# Designing a minibinder for bacterial acylphosphatase

Target, bacterial acylphosphatase: MVKKRMKIRIYGRVQGVSYRFEARTMARYLGVKGLVKNMADGSVYAEAEAGEKALGGFVSWCRKGPDFARVERVETEEMPVQGDDVFDIKL

Starting binder: SELDRVEAEARRLLAEAQADPRGDPDEVIRRLDGINDKIQEIIDRVIRRHGPGSPEAIAAIKAILKYFGLLFSRIYVVIGELRVARAARQ

Structure prediction before any mutation:
């Protein structure tokens, strides 16, 4: 299985709506490794590392987010694989 | 049940935060993070039992997230109110 890693930046009403918690949950369900954190500008930042199918599922979820979120824009960019073993929330 | 105990903890957090308008929003955040970690432990066991990507796991996860989602949104509203109140005192 060929792994890819993506940087993901999520804009909108995405902090204070359980976005990071649900992202961690969905990533672990999909087998996606990486991290998610809040950014000072109010956006959410994630890195996701998985095979193409799981990665696509995770990015698709990011575009929707939690029920109480309002995702306005999602930016993605491929980055080098890091070899993470888990998906966790970072500070 | 384990979920019932976590729900009771979250409801207590909400009630205590609502009752203390001069409370510290960082303390409420810390307690909410602890609750989230307990819920994640339950979810991780569900994932291990049924396998990642399984229909059984996602059904359980969606039920848990729906169950806690509204309660957590109320806690986040109180956190915001406490932040505004703290800023006004500074």
């Amino acid at each position: 299985m060929v792994k890819k890693r993506m940087k993901i930046r999520i804009y909108g009403r995405v902090q204070g709506v359980s976005y990071r918690f649900e992202a961690r949950t969905m990533a672990r369900y999909l087998g996606v490794k990486g991290l998610v954190k809040n950014m000072a500008d109010g956006s959410v930042y994630a890195e996701a590392e998985a095979g193409e199918k799981a990665l696509g599922g995770f990015v698709s979820w990011c575009r929707k987010g939690p029920d109480f979120a309002r995702v306005e824009r999602v930016e993605t960019e491929e980055m080098p694989v890091q070899g993470d073993d888990v998906f966790d929330i970072k500070l | 049940s384990e979920l019932d105990r976590v729900e009771a903890e979250a409801r207590r957090l909400l009630a205590e935060a609502q009752a203390d308008p001069r409370g510290d929003p960082d303390e409420v955040i810390r307690r909410l993070d602890g609750i989230n970690d307990k819920i994640q432990e339950i979810i991780d066991r569900v994932i291990r039992r049924h396998g990642p990507g399984s229909p059984e796991a996602i059904a359980a996860i969606k039920a848990i997230l729906k169950y806690f989602g509204l309660l957590f949104s109320r806690i986040y509203v109180v956190i915001g109110e406490l932040r505004v109140a703290r800023a006004a005192r500074q």

All structures and binding effects here are model predictions, and experiments might show something different.

## The binder's loop and its flanking helices

Problem: The starting binder is the first reference, the best design so far against which a swap is judged. What happens on changing its loop residue glycine 53 to isoleucine?

Solution: The result is a large predicted loss. Gly53 uses its backbone to hydrogen-bond with target Tyr29, whereas the Ile53 design cannot be placed reliably on the target. Glycine probably permits a loop shape that a branched side chain resists.

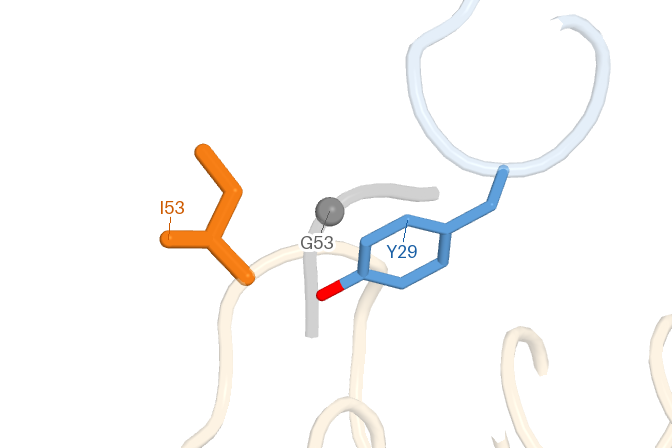
Glycine 53 to isoleucine beside target Tyr29, with the old residue in gray, the new in orange and the target in blue. In every panel, a dashed line is a polar contact in that particular model; the description keeps to bonds found in a majority of the models.

Problem: In binder helix 2, what is the effect of aspartate 44 to histidine?

Solution: By the model, this design is far less likely to bind. Asp44 forms a salt bridge with target Arg28, and with His44 no dependable binding arrangement emerges. Histidine is mostly uncharged, so it is presumably a poor partner for the positive arginine.

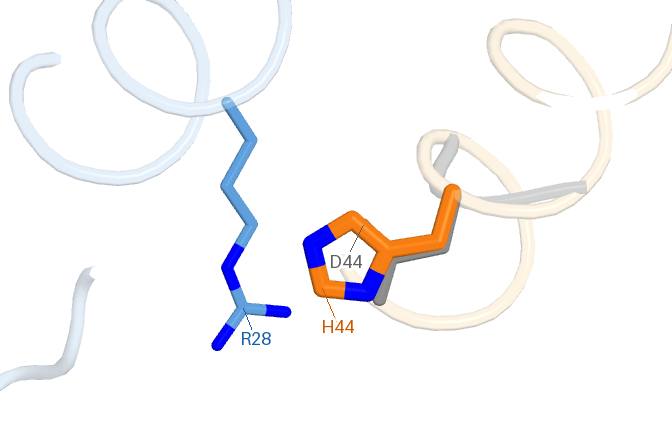
Aspartate 44 to histidine, overlaid on the reference pose near target Arg28.

Problem: How does serine 73 to tyrosine, in binder helix 3, compare with the reference?

Solution: It brings a predicted gain and becomes the reference. Ser73 touches only target Phe68, while Tyr73 also reaches target Val17, suggesting that a larger side chain covers these nonpolar loop residues better. Elsewhere, binder Phe72 meets target Phe21, and binder Tyr76 leaves Val17.

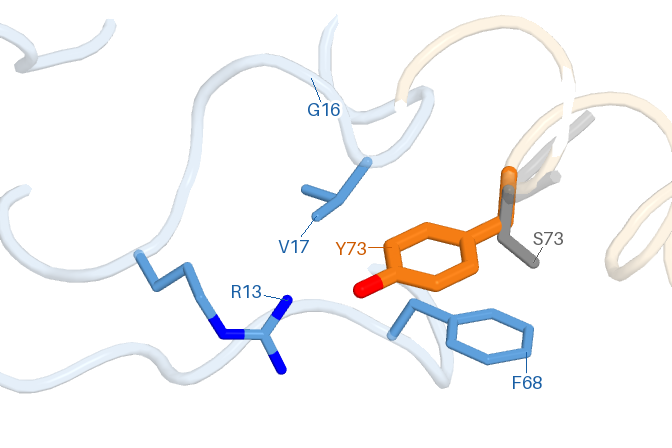
Serine 73 to tyrosine among target Arg13, Gly16, Val17 and Phe68.

Problem: What follows from aspartate 37 to glycine in binder helix 2?

Solution: The predicted effect is strongly negative. Asp37 makes a salt bridge with target Arg24, but Gly37 has no lasting target contact. The binder shifts, its Ile39 leaves target Phe21, and its Gln40 stops hydrogen-bonding to Arg24. Both the missing charge and a more flexible helix may contribute.

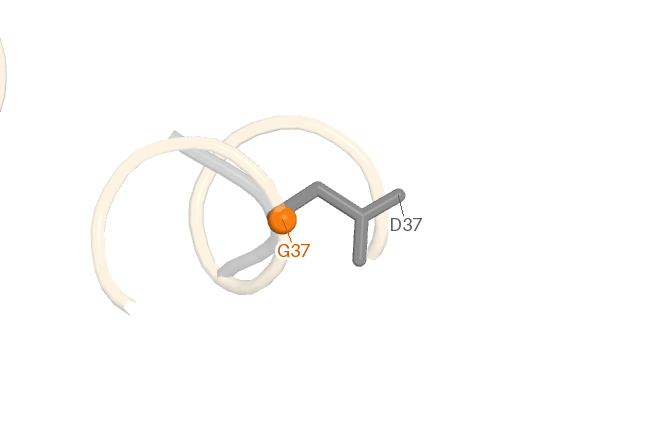
Aspartate 37 to glycine, with the reference binder overlaid on the new pose.

## Around target Tyr29

Problem: Does serine 54 to glutamate, in the binder's loop, change the prediction?

Solution: Predicted binding stays about the same, and the swap is not kept. Either residue hydrogen-bonds to target Tyr29 through its backbone, which may be why the side chain matters little.

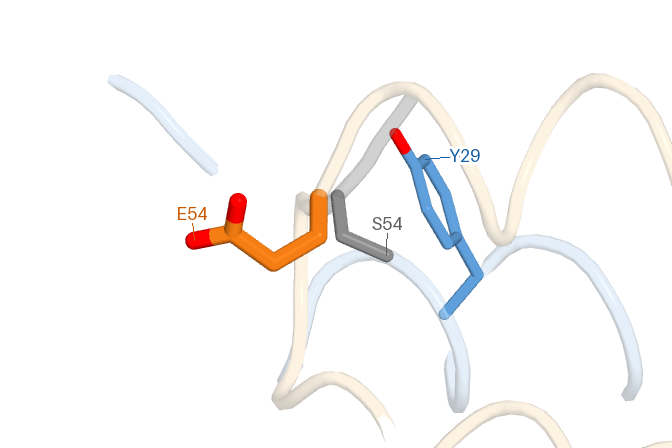
Serine 54 to glutamate beside target Tyr29.

Problem: What does isoleucine 58 to glycine do in binder helix 3?

Solution: This design is a better predicted binder and becomes the reference, carrying Tyr73 with it. Ile58 rests against target Met26 and Tyr29, whereas Gly58 only grazes Tyr29. The contacts do not explain the gain.

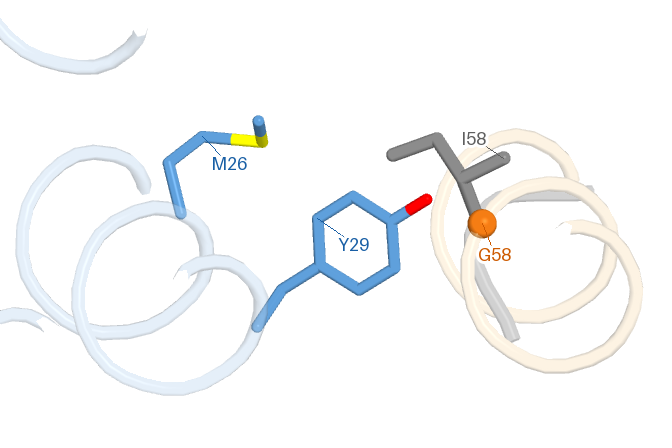
Isoleucine 58 to glycine near target Met26 and Tyr29.

## The polar face of binder helix 2

Problem: How does the binder fare with aspartate 44 to threonine?

Solution: It suffers a large predicted loss. Thr44 hydrogen-bonds to target Arg28 in place of the salt bridge. Binder Gln40 switches its hydrogen bond from target Arg24 to Arg28, and binder Asp37 loses its salt bridge to Arg24. Neutral hydrogen-bonding partners apparently cannot replace the charge pairing.

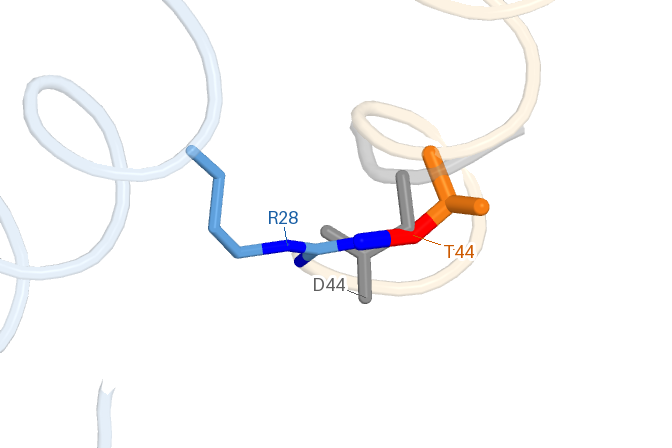
Aspartate 44 to threonine beside target Arg28.

Problem: Earlier in the same helix, what comes of asparagine 36 to glutamine?

Solution: The predicted effect is positive, and Gln36 joins Gly58 and Tyr73 in the reference. Like Asn36, it lies against target Phe21, but it adds a hydrogen bond to target Ser18. The extra methylene probably brings the amide within reach of that hydroxyl.

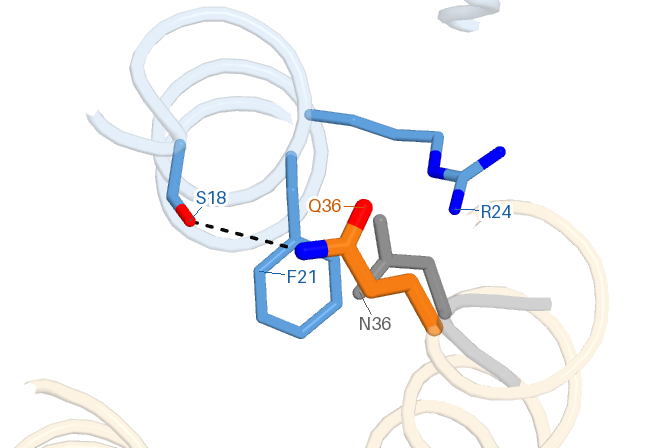
Asparagine 36 to glutamine with target Ser18, Phe21 and Arg24.

Problem: At the neighboring binder position, what is the effect of aspartate 37 to proline?

Solution: The design is a much poorer predicted binder. Pro37 holds no consistent target contact, so the salt bridge to target Arg24 disappears, and the bond from binder Gln36 to target Ser18 goes too. Proline and glycine both remove the charge and both tend to destabilize helices, so these possible causes cannot be separated.

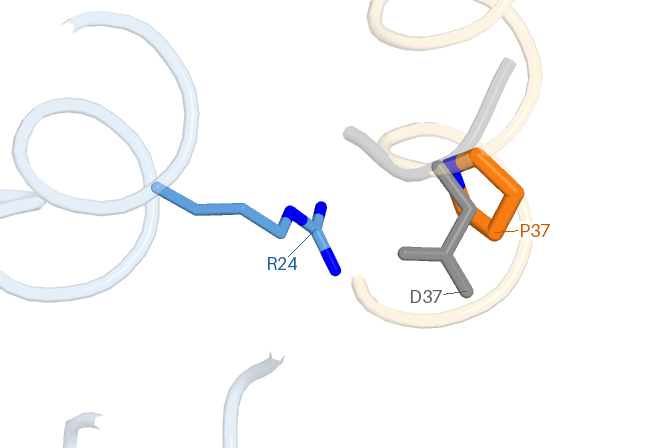
Aspartate 37 to proline near target Arg24.

## Target Phe68, target Arg28 and an outlying binder loop

Problem: Back in binder helix 3, how does tyrosine 73 to methionine compare?

Solution: The predicted effect is neutral, so Tyr73 stays. Met73 touches the same target residues, Val17 and Phe68, although binder Leu70 loses contact with Phe68. Taken with the serine comparison, this suggests that reach and nonpolar surface matter more than an aromatic ring.

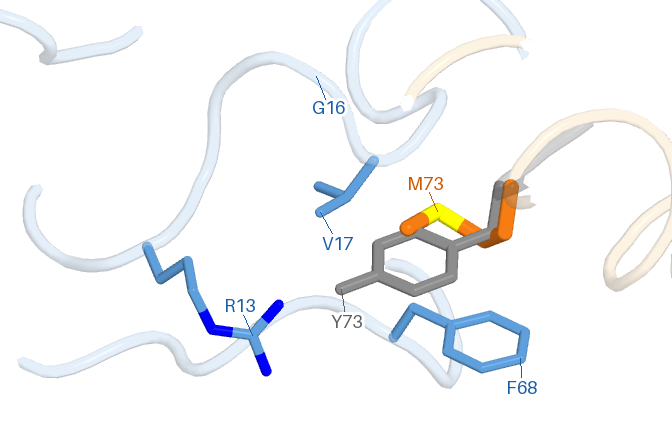
Tyrosine 73 to methionine among target Arg13, Gly16, Val17 and Phe68.

Problem: What happens with glycine 23 to alanine, in an earlier binder loop?

Solution: There is no clear predicted gain or loss, and the reference stands. Neither residue keeps in contact with the target, so the added methyl group probably has little bearing on the interface.

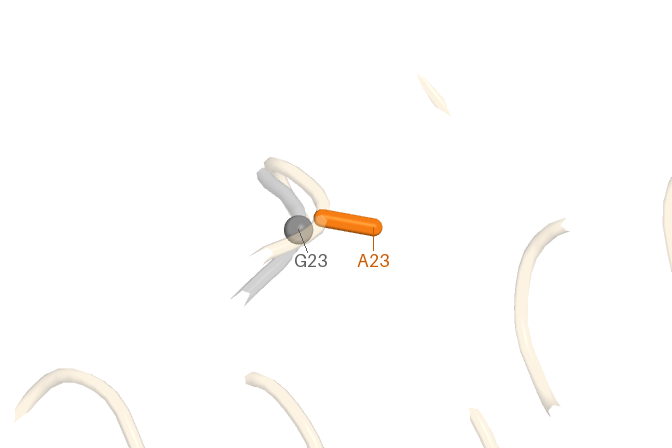
Glycine 23 to alanine, with no target residue close enough to show.

Problem: In binder helix 2, what does aspartate 44 to proline do?

Solution: Binding becomes far less likely, by the model. Pro44 touches target Arg28 without a salt bridge, and hydrogen bonds from binder Gln36 to target Ser18 and binder Gln40 to target Arg24 are lost. Proline may distort the helix, but the missing negative charge is the explanation that also fits histidine and threonine.

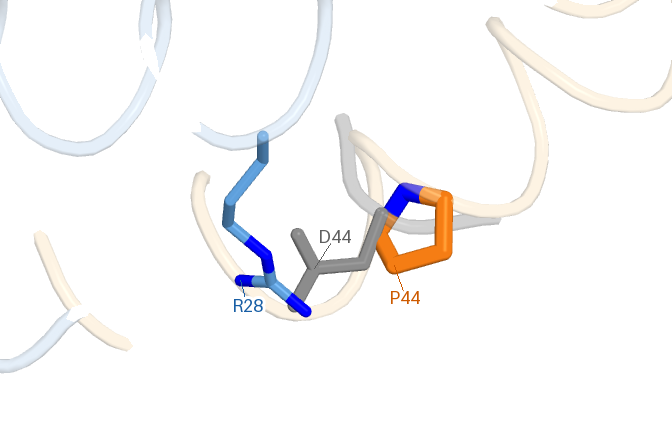
Aspartate 44 to proline beside target Arg28.

Problem: And what of leucine 70 to proline, in binder helix 3?

Solution: Predicted binding is essentially unchanged, and Leu70 is retained. Both residues sit against target Phe68. Proline's nonpolar ring may suffice for that contact, though the contacts do not show why the helix tolerates it.

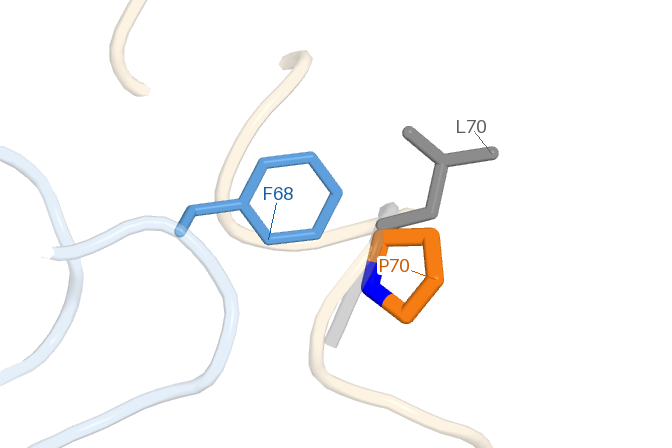
Leucine 70 to proline beside target Phe68.

## Around target Thr25

Problem: What is the effect of glutamine 40 to methionine in binder helix 2?

Solution: The swap gives a predicted loss. Gln40 hydrogen-bonds to target Arg24 and Thr25 while lying against Arg24 and Arg28. Met40 touches the same residues without those bonds, and binder Gln36 loses its bond to target Ser18. This polar site seems to need more than a side chain of similar size.

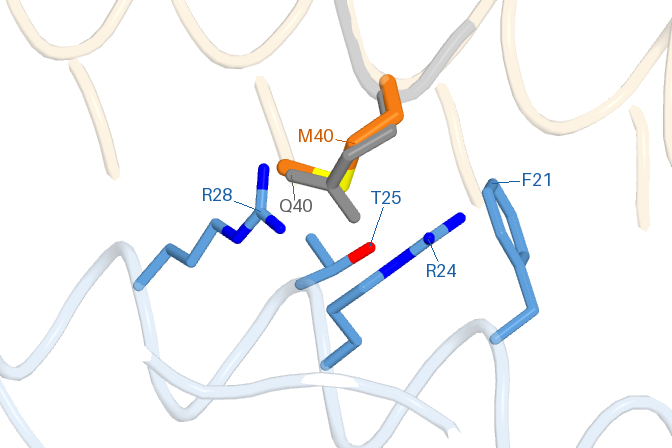
Glutamine 40 to methionine among target Phe21, Arg24, Thr25 and Arg28.

Problem: How does leucine 65 to histidine fare in binder helix 3?

Solution: By the model, it is about as likely to bind as the reference, which keeps Leu65. Leucine contacts target Phe21, Glu22 and Thr25, while histidine hydrogen-bonds to Glu22 and Thr25 and touches Glu22 and Met26. Binder Gln40 loses its hydrogen bond to Thr25 and binder Ile61 its contact there, so gains and losses may cancel.

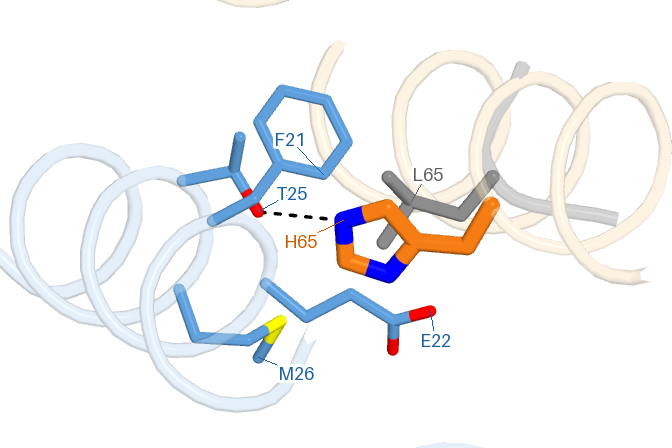
Leucine 65 to histidine among target Phe21, Glu22, Thr25 and Met26.

Problem: What follows from changing binder glutamine 40 to tryptophan?

Solution: The predicted effect is negative. Trp40 still leans on target Arg24 and Arg28 but lacks glutamine's hydrogen bonds, a likely cause. Binder Arg48 also ends up near target Arg28, where the like charges may repel.

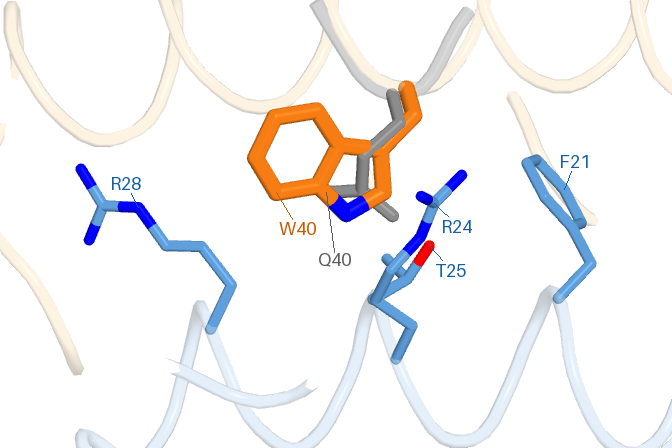
Glutamine 40 to tryptophan among target Phe21, Arg24, Thr25 and Arg28.

Problem: How does binder glutamine 40 to isoleucine compare with the reference?

Solution: It is a poorer predicted binder. Ile40 fits against target Phe21, Arg24, Thr25 and Arg28 but hydrogen-bonds to none, and binder Gln36 loses its bond to target Ser18. Methionine, tryptophan and isoleucine all give up glutamine's hydrogen bonds, which points to the amide as the useful feature.

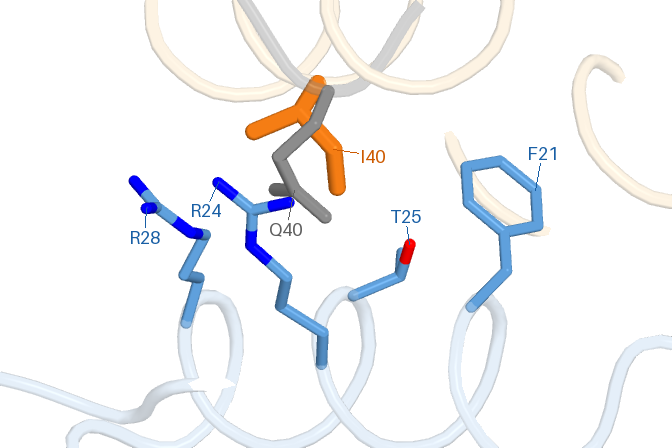
Glutamine 40 to isoleucine among target Phe21, Arg24, Thr25 and Arg28.

## The whole interface

The best design combines serine 73 to tyrosine, isoleucine 58 to glycine and asparagine 36 to glutamine. It is a far better predicted binder than the start, with a confidently modelled interface.

Final binder: SELDRVEAEARRLLAEAQADPRGDPDEVIRRLDGIQDKIQEIIDRVIRRHGPGSPEAGAAIKAILKYFGLLFYRIYVVIGELRVARAARQ

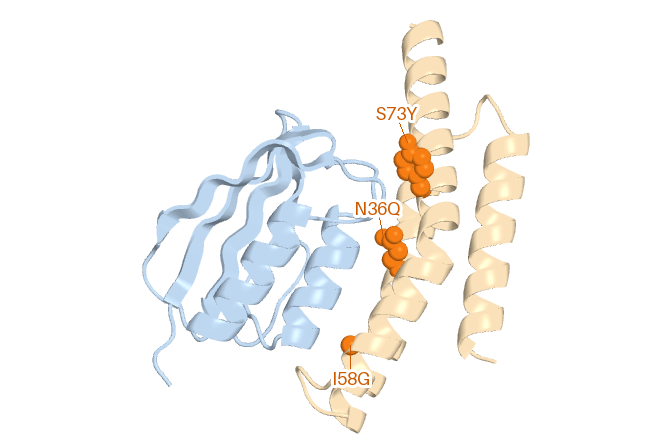
The final complex, with the target in pale blue, the binder in pale orange and side chains that differ from the start as orange spheres.

The predictions favor a binder whose helix 2 offers negative charges, Asp37 and Asp44, to target Arg24 and Arg28. They also favor amides: binder Gln40 for target Arg24 and Thr25, and binder Gln36 to reach target Ser18. Near target Tyr29, they prefer glycine to isoleucine at binder position 53, where the backbone makes the contact, and at 58, where the reason is unclear. Binder position 73 does best with a large, mostly nonpolar side chain, tyrosine or methionine, spanning target Val17 and Phe68.

Binder positions 23, 54, 65 and 70 each tolerate the one swap tried, without predicted benefit. The changes to avoid, by the model, are removing the acid at 37 or 44, replacing the amide at 40 with a hydrophobic side chain, and putting a bulky, branched residue at 53.